# Substitutions in an antibody Fv against a HicB-like antitoxin

The target was a bacterial protein containing a HicB-like antitoxin domain.

Target sequence: MKDVNYYDALPWEVQIERDLRKDGSIYYVARHPEFGPVSGPIGTGSTPEEALVELREARRSLIRVLLERGDSIPDPRPVKAAVS

Starting Fv, numbered sequentially along each chain: VH: EVKLHQSGAELVNPGASVKISCKAPGYTLKDLFTEWVKQRPGHGLEWIGEILIHKDYTNYNEKFKDKATFTADTSSNTAYMQLSSLTSDDSAVYYCAKLGFAYWGQGTTVTVSS VL: DIELTQSPSSMYASLGERVTITCKASQDVYNWLNWFQQKPGKSPKTLIYHSDKLEDGVPSRFSGSGSGQDYSLIISSLEFEDMGIYYCLQSNAYPATFGGGTKLELK

Modelled complex:
């Protein structure tokens, strides 16, 4: 049976960007493009590692809700070999 | 079943401000954006923007950035939208939504009159 | 902003008819397109997400199709309770934008 742990372990694509807080300090925003650009799960943090931890928590919460509703969960984007 | 509860209808004077609340049950939805939507007769539905309650992370539709301000109370899982400098164009039903617009609040009617 | 043009803006249909409503985007939205039904005095209700995925609890007579800029909502056999206004929404790019709506009335 496919549960939260099954989907959480899939090879989701990660996109991470830097941004500025009001005080000018740098923070990071991480997301999975498979869940859509608008309203998709994100993680934020002062380091990339913090942002990724929070993204995983958001992803797990979203997957849990989708499973409870019987909604489809997207597939990870295909991995494309870029090496010679 | 998840239900979003919005604050009640508002009758306000031009130039005033109003603050609308949107409460989601439990912690299961705290990591998801709260979306805000405006509906007027003849103008359809307009996306105002979104807030991630526990991170104070917001995205505004540029059209509304000087009209709407999002805040949140993480402990109560409640999002707020403040509308300022109200005019008759702000008279509308305002909705909150979550989970990519799958869950909707019941709507809050704001009527601006003198 | 991505503009969504719904067609028709209103229509009449008979019970049992097949109904097709279209939504054309001003640029590719990569299947990040939802369909909603709204009845008078009620909140919108999601029918279709990600262009062709049926929301749980929505009758199977509803379906969605499309890609790129061109999307459709289909009701295979119209029922009385399907009267209302239908909206599309794109969530591919900020700001999210809605179509102008399609009012569906009983003939």
């Amino acid at each position: 049976m496919k549960d939260v742990n099954y989907y959480d372990a899939l090879p989701w694509e990660v996109q991470i960007e830097r941004d500025l807080r009001k005080d000018g300090s740098i923070y990071y925003v991480a997301r999975h493009p498979e869940f859509g650009p608008v309203s998709g799960p994100i993680g934020t943090g002062s380091t990339p590692e913090e942002a990724l931890v929070e993204l995983r928590e958001a992803r797990r919460s979203l997957i849990r809700v989708l499973l409870e509703r019987g909604d489809s969960i997207p597939d990870p984007r295909p991995v494309k070999a870029a090496v010679s | 079943e998840v239900k979003l509860h919005q604050s009640g209808a508002e009758l306000v004077n031009p130039g005033a401000s109003v603050k609308i609340s949107c409460k989601a049950p439990g912690y299961t939805l705290k990591d998801l954006f709260t979306e805000w939507v405006k509906q007027r007769p003849g103008h359809g539905l307009e996306w105002i923007g979104e807030i991630l309650i526990h991170k104070d992370y917001t995205n505004y539709n540029e059209k509304f950035k000087d009209k709407a301000t999002f805040t949140a109370d993480t402990s109560s899982n409640t999002a707020y939208m403040q509308l300022s400098s109200l005019t008759s164009d702000d008279s509308a039903v305002y909705y909150c939504a979550k989970l990519g617009f799958a869950y909707w609040g019941q709507g809050t009617t704001v009527t601006v009159s003198s | 902003d991505i503009e969504l043009t719904q067609s028709p803006s209103s229509m009449y249909a008979s019970l049992g008819e097949r109904v097709t409503i279209t939504c054309k985007a001003s640029q590719d939205v990569y299947n990040w397109l939802n369909w909603f039904q709204q009845k008078p005095g009620k909140s919108p209700k999601t029918l279709i997400y990600h262009s062709d995925k049926l929301e749980d609890g929505v009758p199977s007579r509803f379906s969605g199709s499309g890609s790129g800029q061109d999307y459709s909502l289909i009701i295979s056999s119209l029922e009385f309770e399907d009267m209302g206004i239908y909206y599309c929404l794109q969530s591919n790019a900020y700001p999210a934008t809605f179509g102008g709506g399609t009012k569906l009335e009983l003939k």

Every structure and binding outcome here came from computation rather than experiment.

## Heavy-chain K55→T; light-chain S91→Y and N92→V

This variant was predicted to be a far weaker binder than its parent, the starting Fv. Heavy-chain K55 had formed a salt bridge with target E54, while light-chain S91 lay against target V38 and light-chain N92 grazed target P37. The variant could not be placed reliably on the target, so the cause remained unclear.

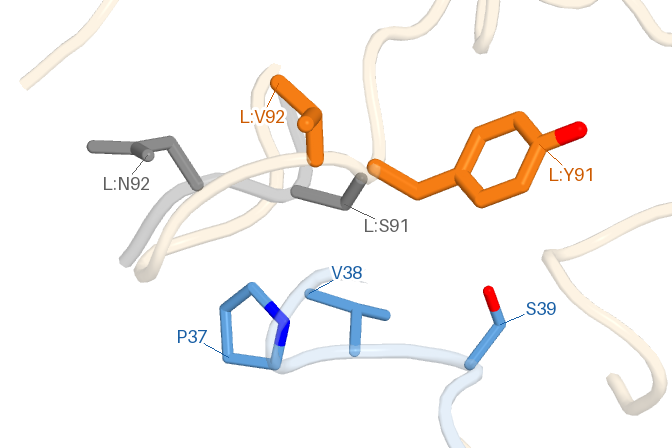
Light-chain S91→Y and N92→V near target P37, V38 and S39, with old side chains gray, new ones orange and target residues blue. In every panel, a dashed line is a polar contact in that particular model; the discussion ignores those that don't recur across predictions.

## Heavy-chain K55→R; light-chain W32→F and S91→T

With these substitutions introduced, predicted affinity rose, and the variant became the parent. Arginine preserved the salt bridge to target E54. Phenylalanine still covered target E34, F35 and G36, though no longer P37. Threonine lost a backbone hydrogen bond to target V38 but stayed against it, perhaps helped by its extra methyl group. Elsewhere, hydrogen bonds formed to target S39 and R31.

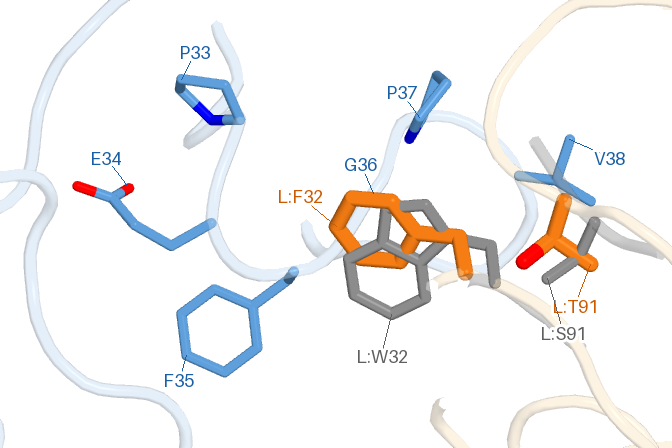
Light-chain W32→F and S91→T beside target P33 through V38.

## Heavy-chain E35→H; light-chain T91→A

Put simply, this pair made the modelled Fv stick less tightly. Histidine touched target V38 instead of hydrogen-bonding to S39, and heavy-chain E50 lost its bond to that serine's backbone. Alanine still reached target V38, but presumably offered it less nonpolar surface.

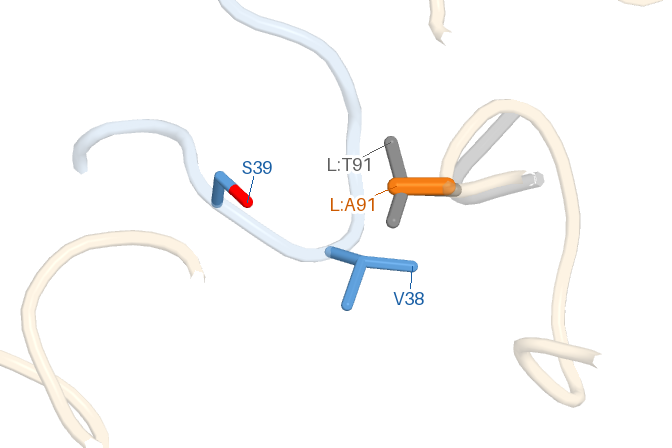
Light-chain T91→A near target V38 and S39.

## Heavy-chain K30→Y and F101→S

This variant was computed to be a much worse binder than the parent. Neither residue at heavy-chain position 30 contacted the target steadily. The phenylalanine had only brushed target V38 and S39, and the serine's backbone bonded to target R69. However, heavy-chain L99 left target V65 and R69, and heavy-chain Y103 lost its hydrogen bond to that arginine. The ring may therefore have braced CDR-H3.

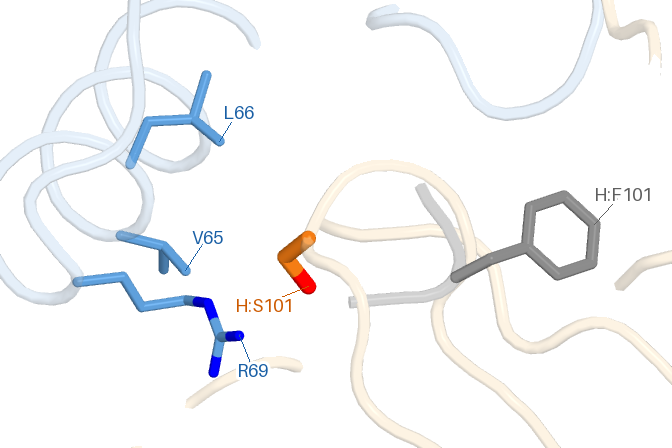
Heavy-chain F101→S near target V65, L66 and R69, with the parent overlaid on the new pose.

## Heavy-chain F33→P; light-chain Y94→F

The prediction placed this pair above the parent, and both substitutions were kept. Proline stayed against target S39 but released I42. At light-chain position 94, removing the hydroxyl cost hydrogen bonds to target R31 and P37, yet the ring packed against both and V38, suggesting that nonpolar contact sufficed. Heavy-chain D56 also gained a salt bridge to target R21, and light-chain T91 a backbone bond to target V38.

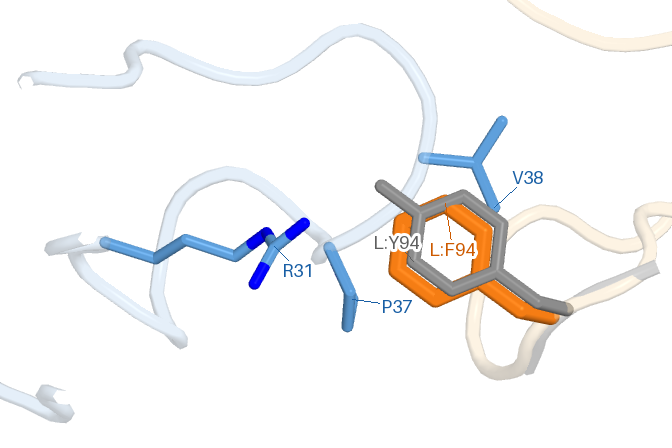
Light-chain Y94→F beside target R31, P37 and V38.

## Heavy-chain E35→D and L52→F

Predicted affinity was compromised. The shorter acid hydrogen-bonded to target S39 instead of packing there, and phenylalanine met target I42 as leucine had. Heavy-chain R55 gained hydrogen bonds, but the salt bridge to target R21 disappeared, possibly outweighing them.

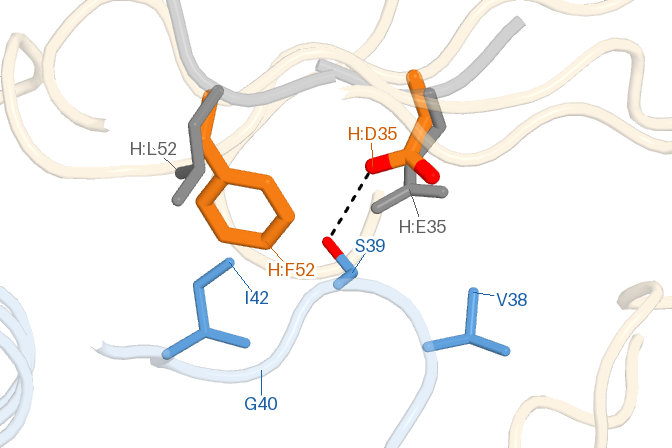
Heavy-chain E35→D and L52→F near target S39 and I42.

## Heavy-chain L52→I; light-chain F32→N and A96→M

This variant was a weaker predicted binder than the parent. Isoleucine and methionine maintained the contacts with target I42 and V38, respectively. Asparagine, however, reached only target P37, whereas the ring had spanned E34 through G36. Losing that broad surface probably hurt, although heavy-chain packing on target V38 and S39 also diminished.

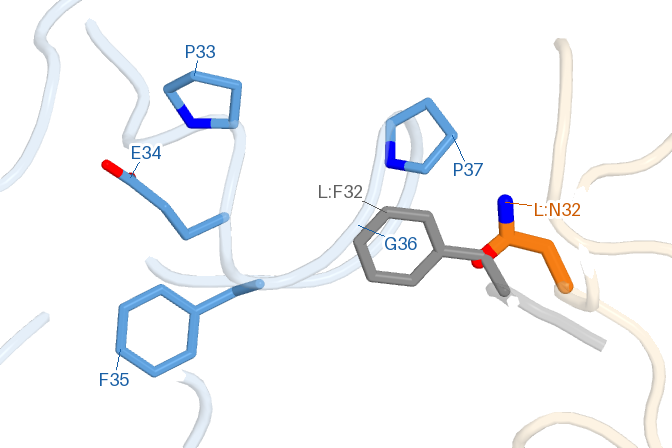
Light-chain F32→N beside target P33 through P37.

## Heavy-chain G100→T; light-chain F94→L

With this pair introduced, computed affinity fell sharply. Threonine pressed against target S39, which glycine had scarcely reached. Leucine held target P37 and V38 but missed R31, and light-chain T91 lost its backbone bond to the valine. Either crowding by threonine or removal of a flat ring beside the arginine could have been responsible.

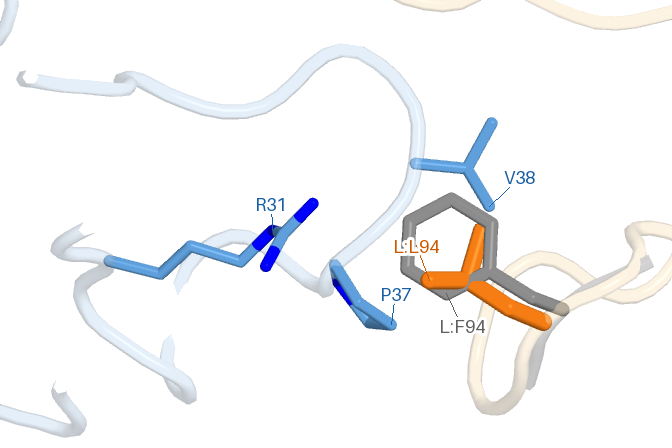
Light-chain F94→L near target R31, P37 and V38.

## Heavy-chain P33→Y; light-chain N92→Q

These substitutions were predicted to make the Fv hold on far less tightly. Tyrosine kept contact with target S39 and added packing and a hydrogen bond at G40, while glutamine, like asparagine, merely skimmed target P37. Meanwhile, heavy-chain L32 left target L62, and light-chain T91 lost its backbone bond. The bulky ring may have gained local contacts at its neighbours' expense.

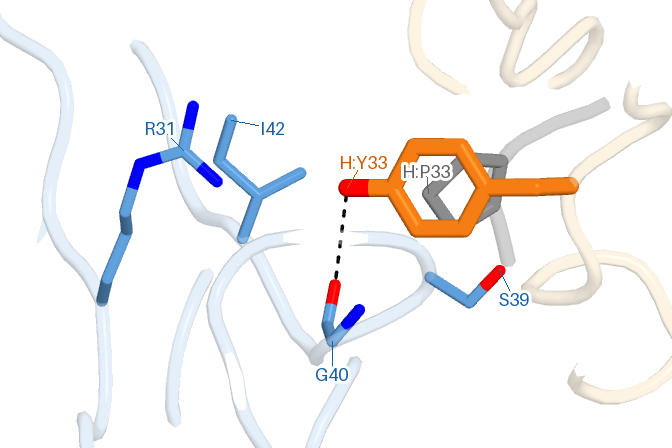
Heavy-chain P33→Y near target S39, G40 and I42.

## Heavy-chain L29→H and L99→P

In the model, this variant bound far worse than the parent. Histidine retained target V65, reached R64 and hydrogen-bonded to S61 and E68. Proline, however, largely surrendered leucine's hold on target V65 and R69, and heavy-chain Y103 lost its bond to the latter. The new polar contacts apparently could not compensate.

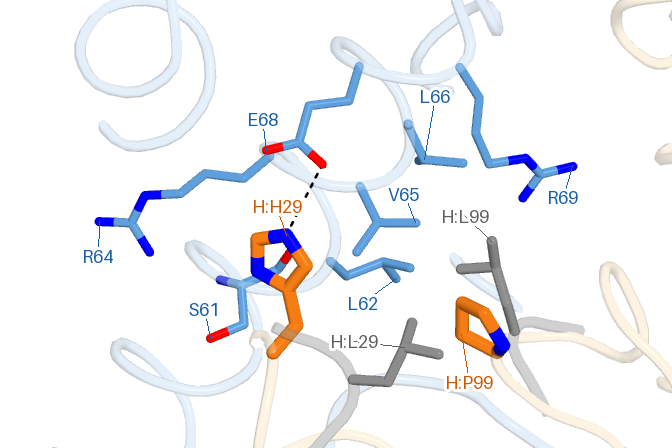
Heavy-chain L29→H and L99→P near target S61, V65, E68 and R69.

## Heavy-chain E35→K and D56→V

Computation placed this pair about level with the parent, which was retained. Lysine engaged target V38 where glutamate had touched S39. Valine gave up the salt bridge to target R21 but packed against target R21 and Y27, with a backbone bond to T44. Neighbouring contacts with target V38 and S39 were lost, so gains and losses may have cancelled.

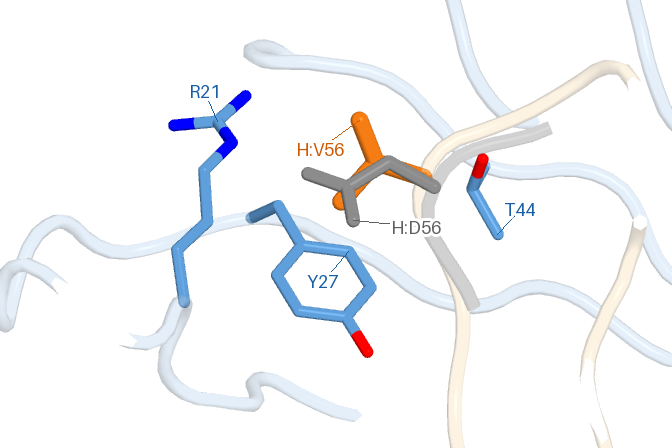
Heavy-chain D56→V beside target R21, Y27 and T44.

## Heavy-chain E50→R; light-chain F94→Y

Expected affinity was severely compromised. Glutamate had hydrogen-bonded to the backbone of target S39. Arginine bonded to target P37 and V38 instead, but brought a probably repulsive positive charge close to R31. The restored tyrosine also exchanged packing on target R31 for a hydrogen bond to P37.

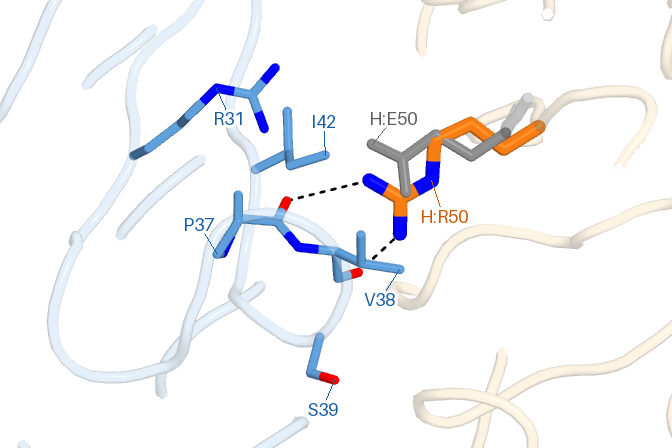
Heavy-chain E50→R near target R31, P37, V38 and S39.

## Heavy-chain T28→P and D31→L

This variant was a stronger predicted binder and became the parent. Threonine had hardly touched target V65, whereas proline rested on S61, R64 and V65. Leucine lay against target E57 and S61, replacing aspartate's A58 contact and S61 hydrogen bond. Heavy-chain Y27 also engaged target R64, and heavy-chain P33 reached target I42. Nonpolar side chains seemed to suit this helix face, and removing an acid near target E57 may have helped.

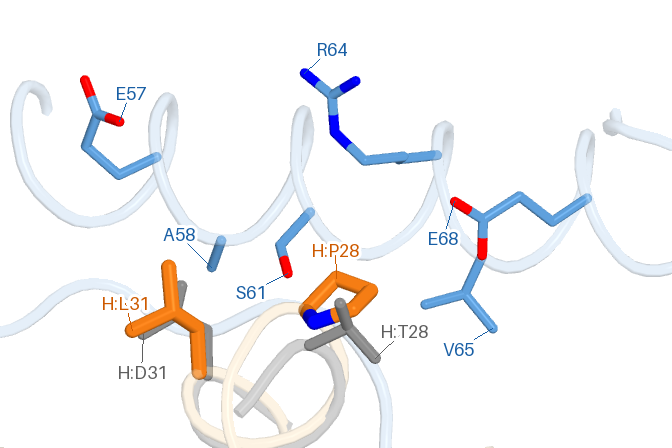
Heavy-chain T28→P and D31→L beside target E57, S61, R64 and V65.

## Heavy-chain F101→H; light-chain D56→A

With these substitutions, modelled affinity fell. Alanine gave up only a faint contact with target R69. Histidine engaged the target more than phenylalanine had, touching L62 and hydrogen-bonding to S39 and R69. Yet heavy-chain L99 left target V65 and R69, just as with serine, again suggesting a supporting role for phenylalanine.

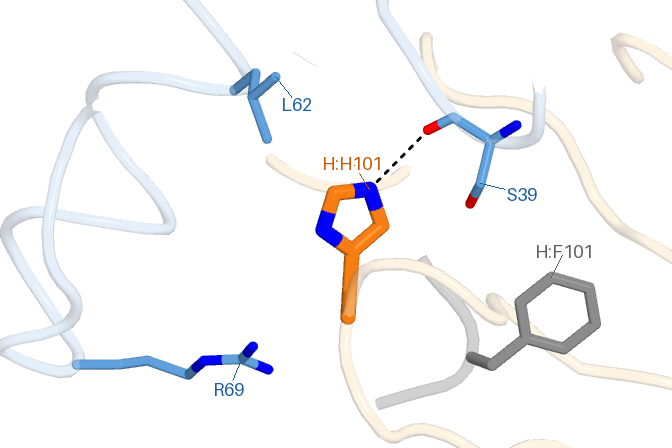
Heavy-chain F101→H near target S39, L62 and R69, with the parent overlaid on the new pose.

## Heavy-chain R55→Y; light-chain K53→S

Put simply, this pair loosened the Fv's predicted grip. Tyrosine stayed against target E54 and hydrogen-bonded to E57 but, being neutral, could not keep the salt bridge. The short serine barely reached target S72, where lysine had packed. Either loss could have mattered.

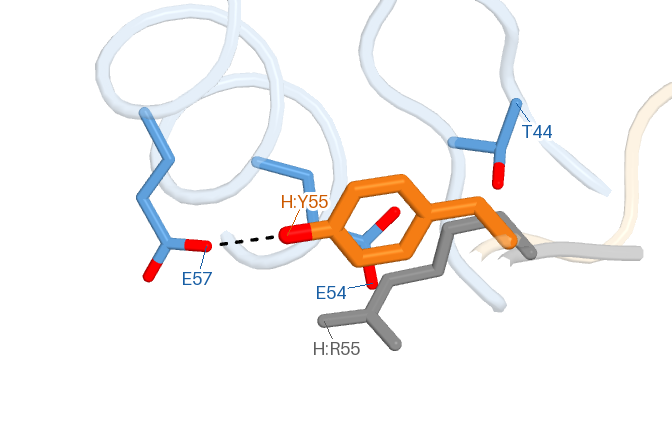
Heavy-chain R55→Y near target T44, E54 and E57.

## Heavy-chain G100→S; light-chain A93→I

This variant was predicted to bind about as well as the parent and was not adopted. Serine, like glycine, only grazed target S39, and isoleucine, like alanine, only grazed target V38. Such marginal contacts were consistent with little change.

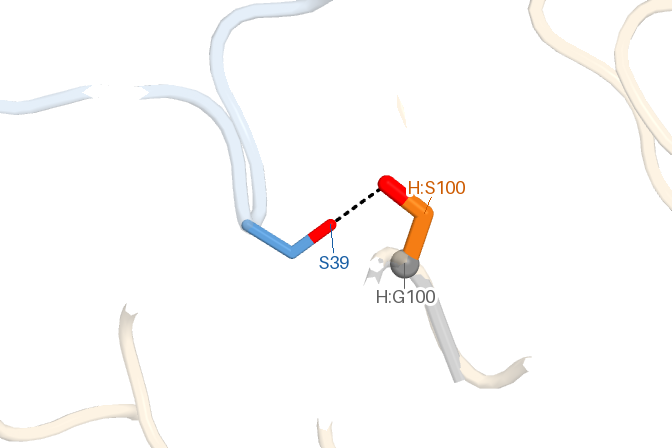
Heavy-chain G100→S beside target S39.

## The final design and what the predictions favored

The best design combined heavy-chain T28→P, D31→L, F33→P and K55→R with light-chain W32→F, S91→T and Y94→F. It was predicted to bind far better than the starting Fv. Because the substitutions arrived in groups, none could be credited alone.

Final sequence: VH: EVKLHQSGAELVNPGASVKISCKAPGYPLKLLPTEWVKQRPGHGLEWIGEILIHRDYTNYNEKFKDKATFTADTSSNTAYMQLSSLTSDDSAVYYCAKLGFAYWGQGTTVTVSS VL: DIELTQSPSSMYASLGERVTITCKASQDVYNFLNWFQQKPGKSPKTLIYHSDKLEDGVPSRFSGSGSGQDYSLIISSLEFEDMGIYYCLQTNAFPATFGGGTKLELK

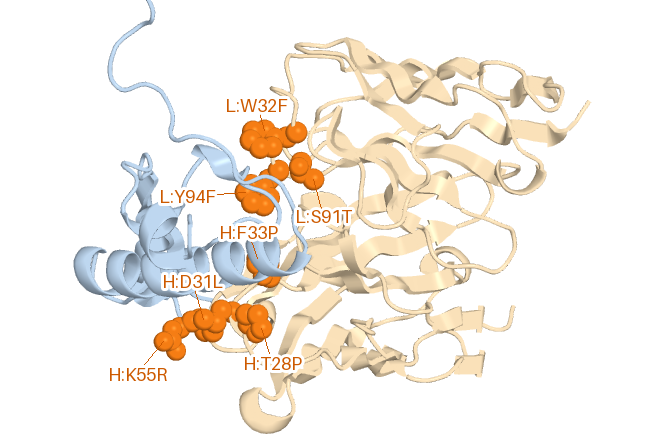
The final complex, with the target pale blue, the Fv pale orange and substituted side chains as orange spheres.

Along the target helix from E57 to R69, the predictions favored nonpolar heavy-chain residues: proline at 28 and leucines at 29, 31, 32 and 99, with F101 apparently in support. The target stretch from E34 to S39 was best matched by light-chain phenylalanines at 32 and 94, alongside compact residues: light-chain T91, heavy-chain P33 and glycine or serine at heavy-chain 100. Complementary charges completed the interface, with heavy-chain R55 facing target E54 and light-chain E55 facing target R69.

The predictions disfavored variants that put tyrosine at heavy-chain 33 or light-chain 91, placed positive charge at heavy-chain 50, removed it from heavy-chain 55, or dislodged heavy-chain L99. Extra hydrogen bonds often failed to make up for lost packing.